# Designing a minibinder against a phage head-tail adapter protein

How can a small protein hold a surface that mixes charged side chains, hydrophobic ones and exposed loop backbone? A Bacillales phage head-tail adapter protein poses this problem where its N-terminal segment runs beside several strands and loops. Covering hydrophobic groups is favorable, but covering polar ones has a cost unless they find new partners.

Target sequence, possibly a single domain: MVNKRIRDSLNDGFAYYGTKETRRSERGKRIGEKFVEMGRLAYQEMSSREQDFDLVQAMSRALDLKIRTLRPPHLDRATLSKLKMVIDGIEYDVIRVDSDREKRYLYFYLQEVGAFEQDKAENAGAD

Starting minibinder, 82 residues: SWEIKDLEVEAGDFKVKDLEYYPYDKLILLHVEITDKVTGKKEVRNVEFDVPDMTAEEIAENAEEVIREALKLLAERLNAQR

The two are predicted to dock like this:
């Protein structure tokens, strides 16, 4: 039965995760990218610590956002670290995904790519 | 994929839109739509409930009953905060 303990800390929003796929014209020309959403995770924004910045900087990346989420049942950390995330209309690269010692939460270290565009406009000009 | 979407389970000011089951932690996350009685404004609040004695099959088969029990607990918690 449902336990009386209730938690509601994952309320800073939803992080949508997925892949980027190449869009091509009917002639096969690359014309952009599209985000293919695989799912979403409720998240809580976390404060970054000095060691978090040191870790990300050692990878030659920038830490723009750190979040925690629950662990989705169908994806592991290695797969999640290869995906993109969209949060509040901003696209992020996943730099690293850690789990805590109790293995309840995942921590995503994110680097901002730019404003999210679901269907990037054709940039090859009129053919 | 352990989600139940487009739910219509209501209790008082609460309506559950989605249920997500996290088997590693044996918990459910409910996406609870809450309606403010004064303004009519709706918002979603994500609430975690432990289900240590239930399997995925039991939750799926009894989803409405599980959700109503969870919403009762949530209502009790929110009323205690007033």
């Amino acid at each position: 039965m449902v336990n009386k303990r209730i938690r509601d800390s994952l309320n800073d929003g939803f992080a949508y995760y997925g892949t980027k796929e190449t869009r091509r014209s009917e002639r096969g020309k690359r014309i952009g990218e599209k985000f293919v959403e695989m799912g979403r995770l409720a998240y809580q924004e976390m404060s970054s610590r000095e060691q978090d910045f040191d870790l990300v900087q050692a990878m030659s990346r920038a830490l723009d956002l750190k979040i925690r989420t629950l662990r989705p049942p169908h994806l592991d950390r290695a797969t999640l670290s290869k995906l993109k995330m969209v949060i509040d209309g901003i696209e992020y690269d996943v730099i690293r995904v850690d789990s805590d010692r109790e293995k309840r939460y995942l921590y995503f270290y994110l680097q901002e790519v730019g404003a999210f565009e679901q269907d990037k406009a054709e940039n090859a000009g009129a053919d | 994929s352990w989600e139940i979407k487009d739910l219509e389970v209501e209790a008082g000011d609460f309506k559950v839109k989605d249920l997500e089951y996290y088997p590693y932690d044996k918990l459910i996350l409910l996406h609870v739509e809450i309606t403010d009685k004064v303004t009519g404004k709706k918002e979603v609040r994500n609430v975690e409930f432990d289900v240590p004695d239930m399997t995925a099959e039991e939750i799926a088969e009894n989803a409405e009953e599980v959700i109503r029990e969870a919403l009762k607990l949530l209502a009790e918690r929110l009323n205690a905060q007033r």

The starting binder lays strand 6 along the target's N-terminal segment, flanked by helix 1, while strands 4 and 5 reach the target's Leu70. All structures and binding changes here come from computer modelling, with nothing measured at the bench. Each trial alters the best design so far and is compared with it.

## Trial 1: leucine 27 to valine

What does a shorter hydrophobic side chain do in the binder's strand 5?

Prediction: Computed binding goes up, and the substitution is kept. Leu27 lies against the target's Leu70, whereas valine meets the target's Arg104. The binder's Val47 also gains contact with the target's Ile6. Valine favors strands and may let the sheet settle more closely.

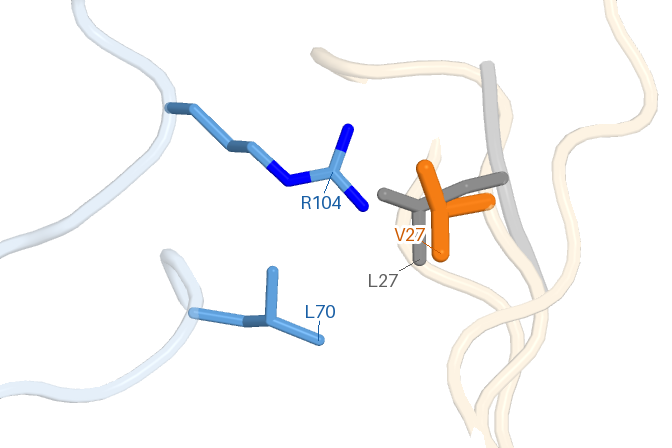
Leucine 27 to valine near the target's Leu70 and Arg104, with the old side chain gray, the new one orange and target residues blue. These views use one predicted model apiece and draw its polar contacts as dashes; the description keeps to bonds found in a majority of the models.

## Trial 2: glutamate 20 to arginine, tyrosine 22 to leucine

How does the binder fare with a reversed charge and one ring fewer in strand 4?

Prediction: Computed binding falls sharply, and no reliable placement emerges. Glu20 had paired with the target's Arg40, and Tyr22 had covered its Leu70, Arg71 and Pro72. Charge repulsion, lost packing or both could be responsible.

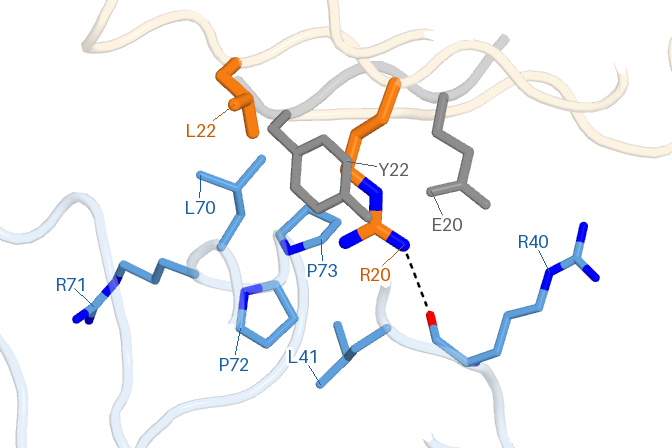
Glutamate 20 to arginine and tyrosine 22 to leucine, with the target's Arg40, Leu70, Arg71 and Pro72.

## Trial 3: alanine 60 to arginine, leucine 73 to phenylalanine, arginine 77 to tyrosine

What happens when the binder's helix 1 takes these larger or aromatic side chains?

Prediction: Computed binding rises, and all three substitutions carry forward. Leu73 touched the target's Asn3 and Ile6; phenylalanine spans its Val2, Asn3 and Lys4. Tyr77 stays against the target's Ile6 but gives up arginine's salt bridge to Asp8. Position 60 makes no lasting contact either way. The rings may cradle the N-terminal segment, though this trial cannot apportion credit.

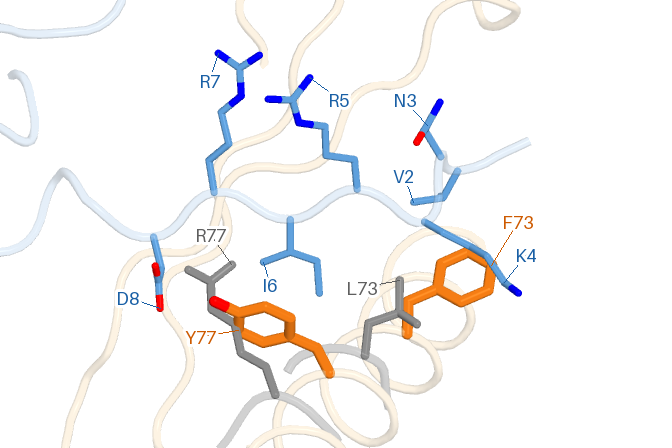
Leucine 73 to phenylalanine and arginine 77 to tyrosine beside the target's Val2 through Asp8.

## Trial 4: tyrosine 24 to glutamine, arginine 45 to asparagine, glutamate 69 to tyrosine

What follows from changing a loop, strand 6 and helix 1 together?

Prediction: Computed binding drops steeply. The binder's Tyr24 packed against the target's Arg71 and Pro73, which glutamine only grazes. Asn45 lacks arginine's salt bridge to the target's Asp8, and Tyr69 loses glutamate's hydrogen bond to the target's Val2 backbone. Any of these losses may matter.

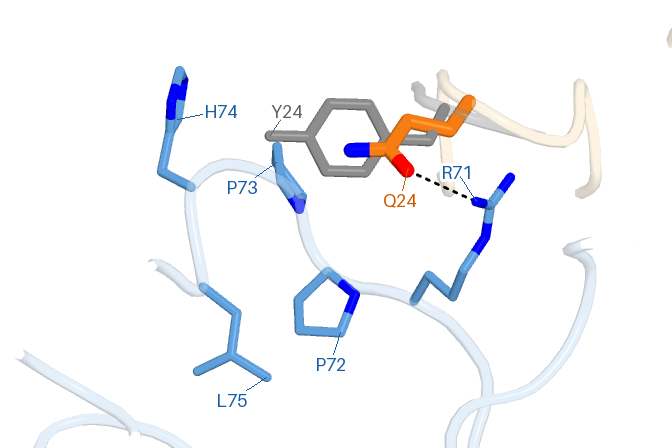
Tyrosine 24 to glutamine near the target's Arg71, Pro73 and His74.

## Trial 5: serine 1 to tryptophan, asparagine 46 to leucine, glutamate 48 to glutamine

What comes of a bulkier N-terminus and a less polar strand 6?

Prediction: Computed binding goes far down, leaving the binder's position uncertain. Its Ser1 had touched the target's Pro73, and its Asn46 had hydrogen-bonded to the target's Leu10 backbone, which a leucine side chain cannot do. Glutamine removes the charge with which Glu48 paired with the target's Arg104. These polar losses are plausible causes.

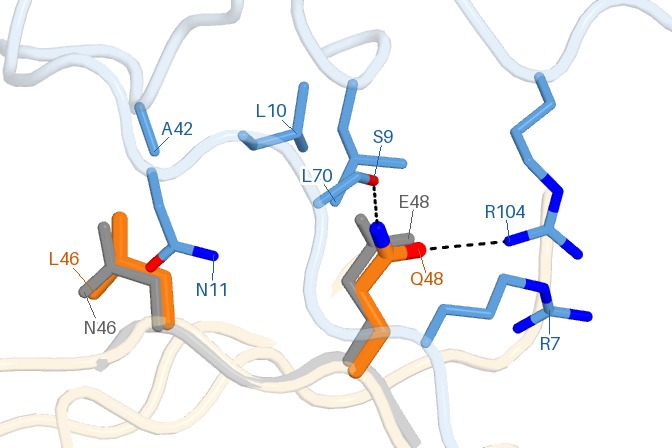
Asparagine 46 to leucine and glutamate 48 to glutamine, with the target's Arg7, Leu10, Asn11 and Arg104.

## Trial 6: glutamate 48 to aspartate, alanine 70 to leucine

How does a shorter acid in strand 6 combine with extra bulk in helix 1?

Prediction: The result is a large fall in computed binding. The binder's Asp48 keeps the salt bridge to the target's Arg104 but loses glutamate's contacts with Leu10, Leu70 and Tyr105. The binder's new Leu70 finds no steady partner, where alanine brushed the target's Val2. Reach may matter alongside charge at position 48, although the helix substitution could contribute.

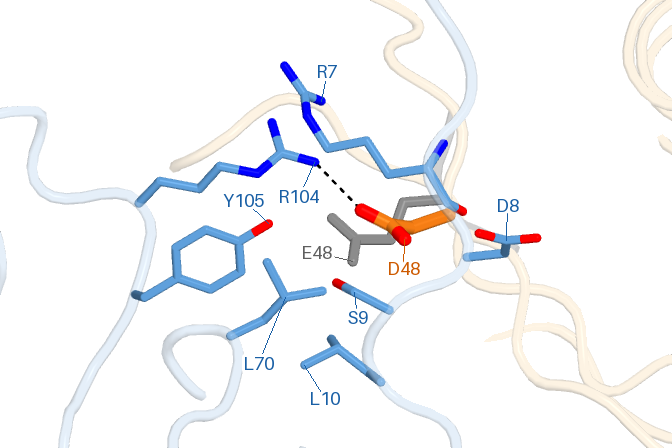
Glutamate 48 to aspartate among the target's Arg7, Leu10, Leu70, Arg104 and Tyr105.

## Trial 7: glutamate 65 to arginine, phenylalanine 73 to tyrosine, leucine 74 to arginine

What do added positive charge and a hydroxyl do to helix 1?

Prediction: Computed binding goes down. The binder's Arg74 keeps leucine's contact with the target's Ile6 and adds a salt bridge to Asp8, while position 65 stays out of contact. Tyr73, however, moves from the target's Val2, Asn3 and Lys4 to Arg5 and Ile6, and the binder's Asp50 loses its backbone bond to Asn3. This rearrangement may outweigh the new charge pair.

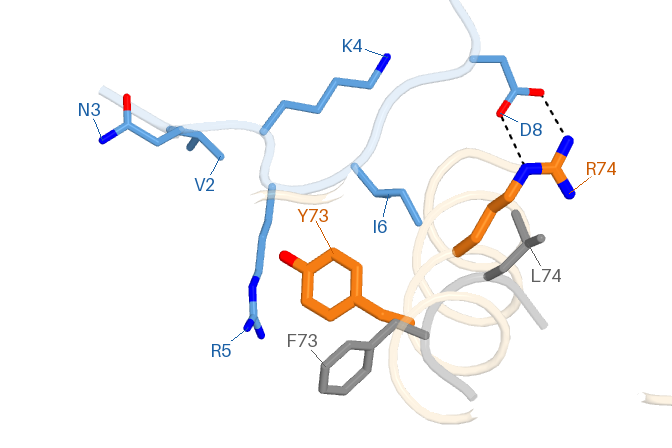
Phenylalanine 73 to tyrosine and leucine 74 to arginine beside the target's Val2 through Ile6 and Asp8.

## Trial 8: glutamate 48 to tryptophan, methionine 54 to isoleucine

What is the effect of a large ring in strand 6 and a branched side chain in the following loop?

Prediction: Computed binding plunges, and the model cannot place the binder with confidence. Tryptophan probably crowds the space where Glu48 bonded to the target's Arg104 and Tyr105. The binder's Met54 had touched the target's Met1, so its replacement may also count.

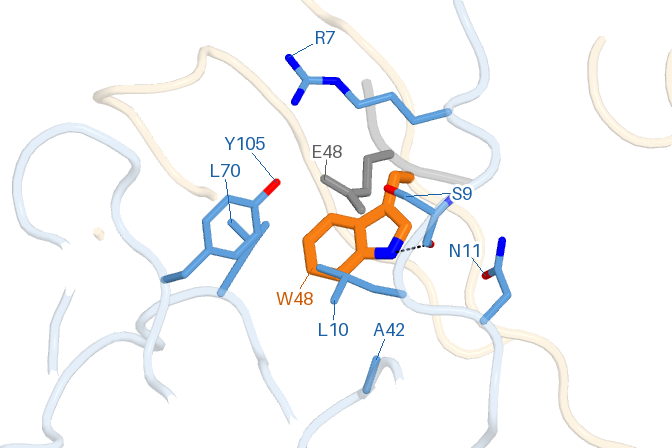
Glutamate 48 to tryptophan near the target's Arg7, Leu10, Leu70 and Tyr105.

## Trial 9: aspartate 25 to glycine, valine 47 to phenylalanine

What happens when a loop sheds a side chain and strand 6 gains a ring?

Prediction: Computed binding goes up, and both substitutions join the best design so far. The binder's Phe47 rests on the target's Ile6 and Asp8, where valine only skimmed Ile6 and Arg7. Gly25 gives up aspartate's salt bridge to the target's Arg71, but the binder's Val27 now packs against the target's Leu70 and Arg104. A more flexible turn and fuller packing could both help.

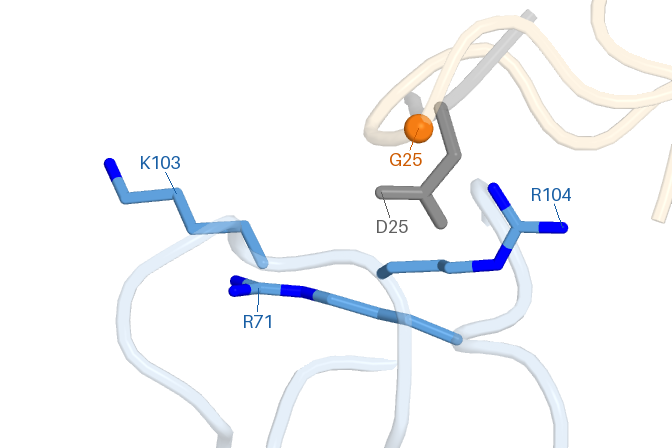
Aspartate 25 to glycine near the target's Arg71, Lys103 and Arg104.

## Trial 10: phenylalanine 73 to glutamine

How does a polar side chain serve at this helix position?

Prediction: It lowers computed binding. The binder's Gln73 touches the target's Arg5 instead of Val2, Asn3 and Lys4, and the binder's Asp50 loses its backbone bond to Asn3. This lone substitution suggests that phenylalanine helps hold the N-terminal segment in place.

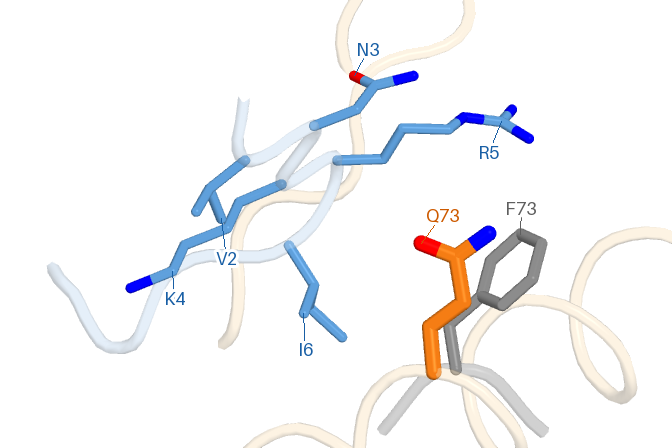
Phenylalanine 73 to glutamine beside the target's Val2 through Ile6.

## Trial 11: phenylalanine 47 to valine, lysine 72 to arginine, phenylalanine 73 to leucine

What if two rings become aliphatic while one basic residue replaces another?

Prediction: Computed binding declines. The binder's Val47 makes only glancing contact with the target's Ile6 and Asp8, and its Leu73 keeps the target's Val2 and Lys4 but loses Asn3. Position 72 has no steady contact in either form, so thinner packing is the likelier cause.

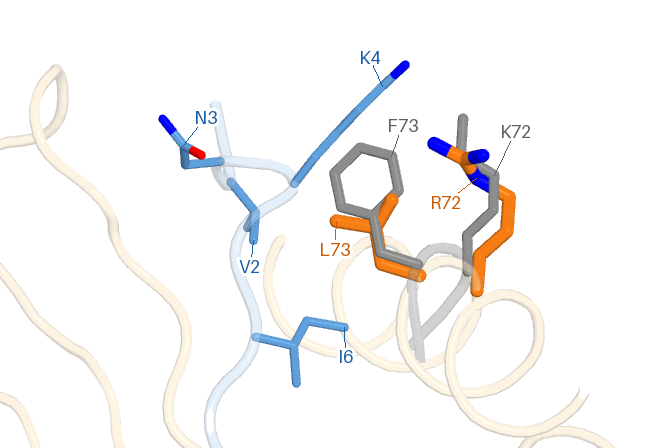
Phenylalanine 73 to leucine and lysine 72 to arginine, with the target's Val2, Asn3, Lys4 and Ile6.

## Trial 12: glycine 25 to asparagine, arginine 60 to glutamate

What results from an amide in the loop and a charge reversal in helix 1?

Prediction: Computed binding goes down sharply. Where glycine hardly touched, the binder's Asn25 hydrogen-bonds to the backbone of the target's Lys103 and Arg104. Yet the binder's Val27 loses the target's Leu70 and Arg104, so the side chain may prop the surfaces apart. Position 60 remains out of contact, though an indirect effect is possible.

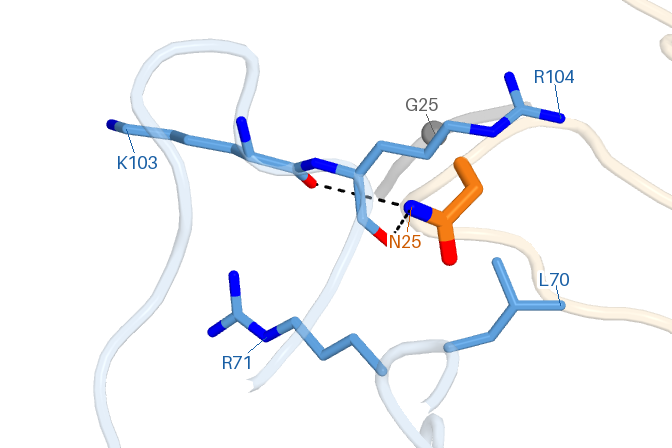
Glycine 25 to asparagine near the target's Leu70, Arg71, Lys103 and Arg104.

## Trial 13: proline 23 to asparagine, leucine 29 to phenylalanine, valine 66 to glutamine

How does a ring in strand 5 work with more polar loop and helix residues?

Prediction: Computed binding slips. The binder's Phe29 extends leucine's contact with the target's Leu70 to Leu10, Phe14 and Ala42. But the binder shifts, and its Tyr22 leaves the target's Leu70, Arg71 and Pro72. Asn23 scarcely meets the target's Pro73, and Gln66 loses valine's faint contact with Val2. The local gain apparently cannot offset these losses.

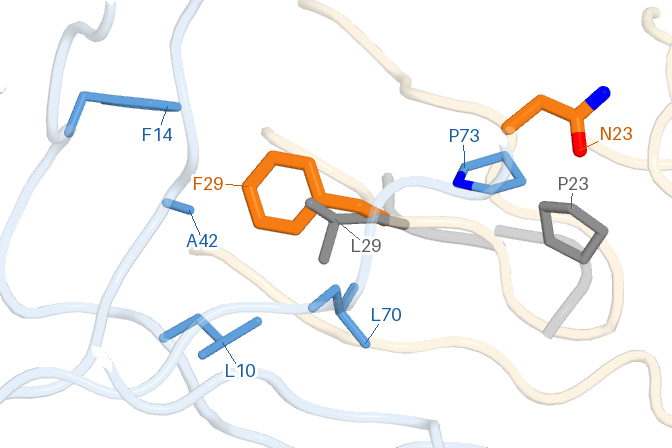
Leucine 29 to phenylalanine and proline 23 to asparagine, with the target's Leu10, Phe14, Ala42, Leu70 and Pro73.

## Trial 14: phenylalanine 73 to leucine

What does this substitution do by itself?

Prediction: Computed binding goes down. The binder's Leu73 retains the target's Lys4 but loses Val2 and Asn3, and the binder's Tyr77 stops hydrogen-bonding to the target's Asp8. Hydrophobicity alone seems insufficient; phenylalanine's broad face appears to fit better.

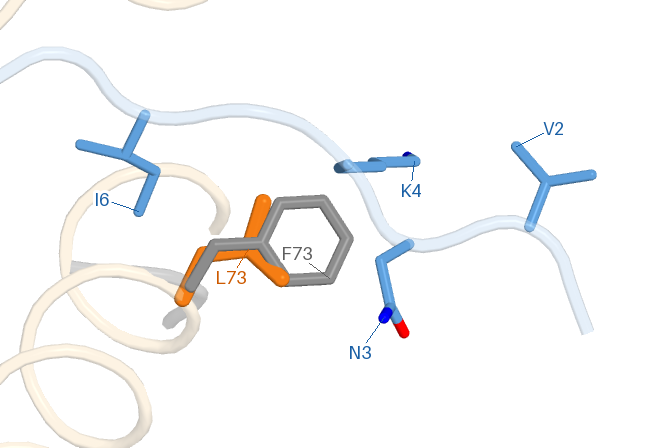
Phenylalanine 73 to leucine beside the target's Val2, Asn3, Lys4 and Ile6.

## Trial 15: tyrosine 21 to arginine

What happens when this strand 4 ring becomes a positive side chain?

Prediction: Computed binding decreases. Neither residue steadily touches the target, so direct contacts do not explain it. The binder's neighboring Tyr22 moves from the target's Leu70, Arg71 and Pro72 to Phe14 and Arg40, suggesting an indirect effect on placement.

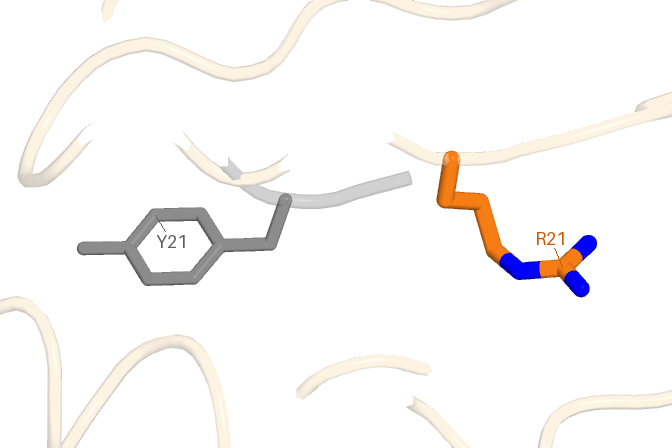
Tyrosine 21 to arginine, with the old binder laid onto the new pose and no target residue close enough to draw.

## Trial 16: phenylalanine 47 to lysine

How does a positive charge compare with a ring in strand 6?

Prediction: With lysine, computed binding falls. It still touches the target's Ile6 and Asp8 and adds a salt bridge to Asp8, but the binder's Tyr77 loses its hydrogen bond there. An exposed charge pair may be worth less than aromatic packing at this spot.

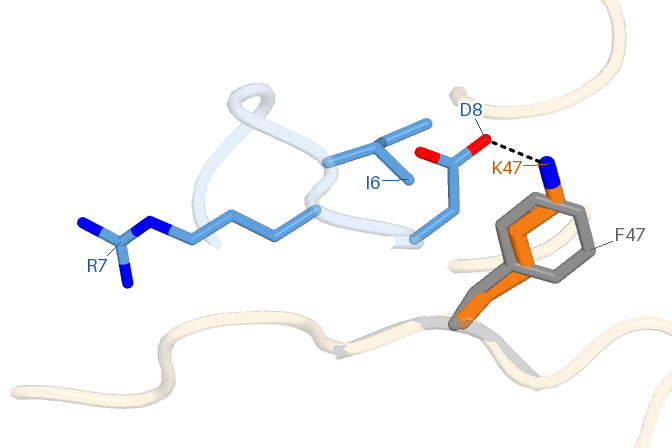
Phenylalanine 47 to lysine beside the target's Ile6, Arg7 and Asp8.

## Trial 17: asparagine 46 to histidine, phenylalanine 49 to tyrosine, tyrosine 77 to aspartate

What do polar rings in strand 6 and an acid in helix 1 bring?

Prediction: Computed binding goes down. The binder's His46 keeps asparagine's hydrogen bonds and adds contacts with the target's Ser9 and Phe14. Tyr49 trades the target's Val2 for Arg5, while Asp77 loses tyrosine's hold on the target's Ile6 and Asp8. Reduced hydrophobic cover may be responsible, but no substitution is isolated.

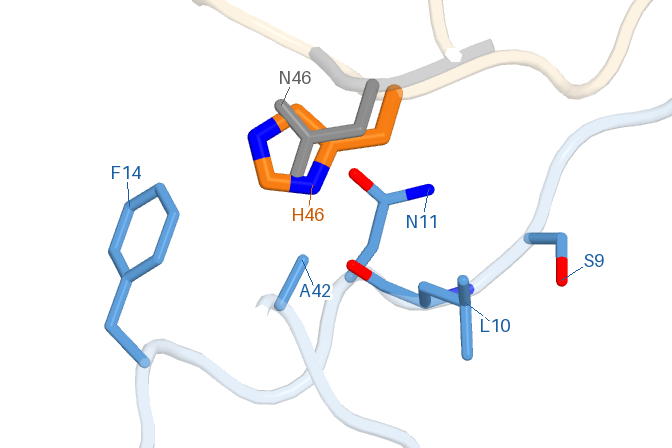
Asparagine 46 to histidine near the target's Ser9, Leu10, Asn11 and Phe14.

## What this target wants from a binder

The best design overall comes from trial 9. It carries Gly25, Val27, Phe47, Arg60, Phe73 and Tyr77, and its computed binding is far above the start's, with a confidently modelled interface.

Final sequence: SWEIKDLEVEAGDFKVKDLEYYPYGKVILLHVEITDKVTGKKEVRNFEFDVPDMTAEEIRENAEEVIREALKFLAEYLNAQR

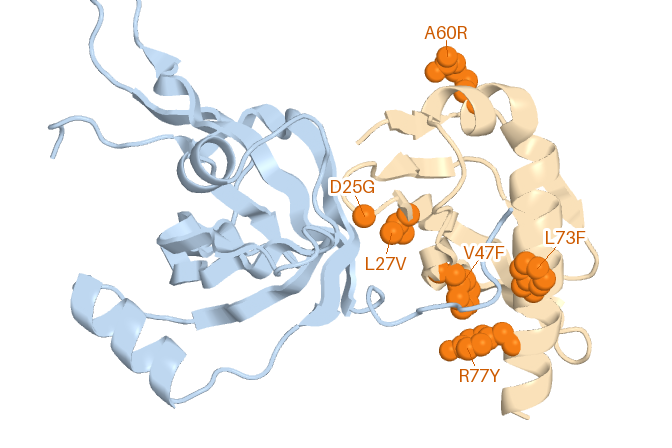
The final complex, with the target pale blue, the binder pale orange and side chains that differ from the start as orange spheres.

The predictions favor a binder strand that pairs with the target's N-terminal backbone, through Glu48 to the target's Arg7 and Asp50 to its Asn3. Glutamate at binder position 48 both pairs with the target's Arg104 and reaches Tyr105. Every replacement there accompanies a large computed loss, though always alongside other substitutions. The binder's Arg45 and Asn46 supply further polar contacts.

Around this strand, the predictions favor hydrophobic cover for the target's Val2 and Ile6. Single substitutions support phenylalanine at binder positions 47 and 73, with Phe49, Leu74 and Tyr77 completing the surface. Near the target's Leu70 to Pro73, the favored binder keeps Tyr22, Pro23, Tyr24 and Leu29, with compact Gly25 and Val27.

The predictions argue against giving up these rings, crowding the turn at binder position 25, or accepting a new salt bridge at the expense of packing. They also favor keeping the binder's Tyr21, which appears to matter without steadily touching the target.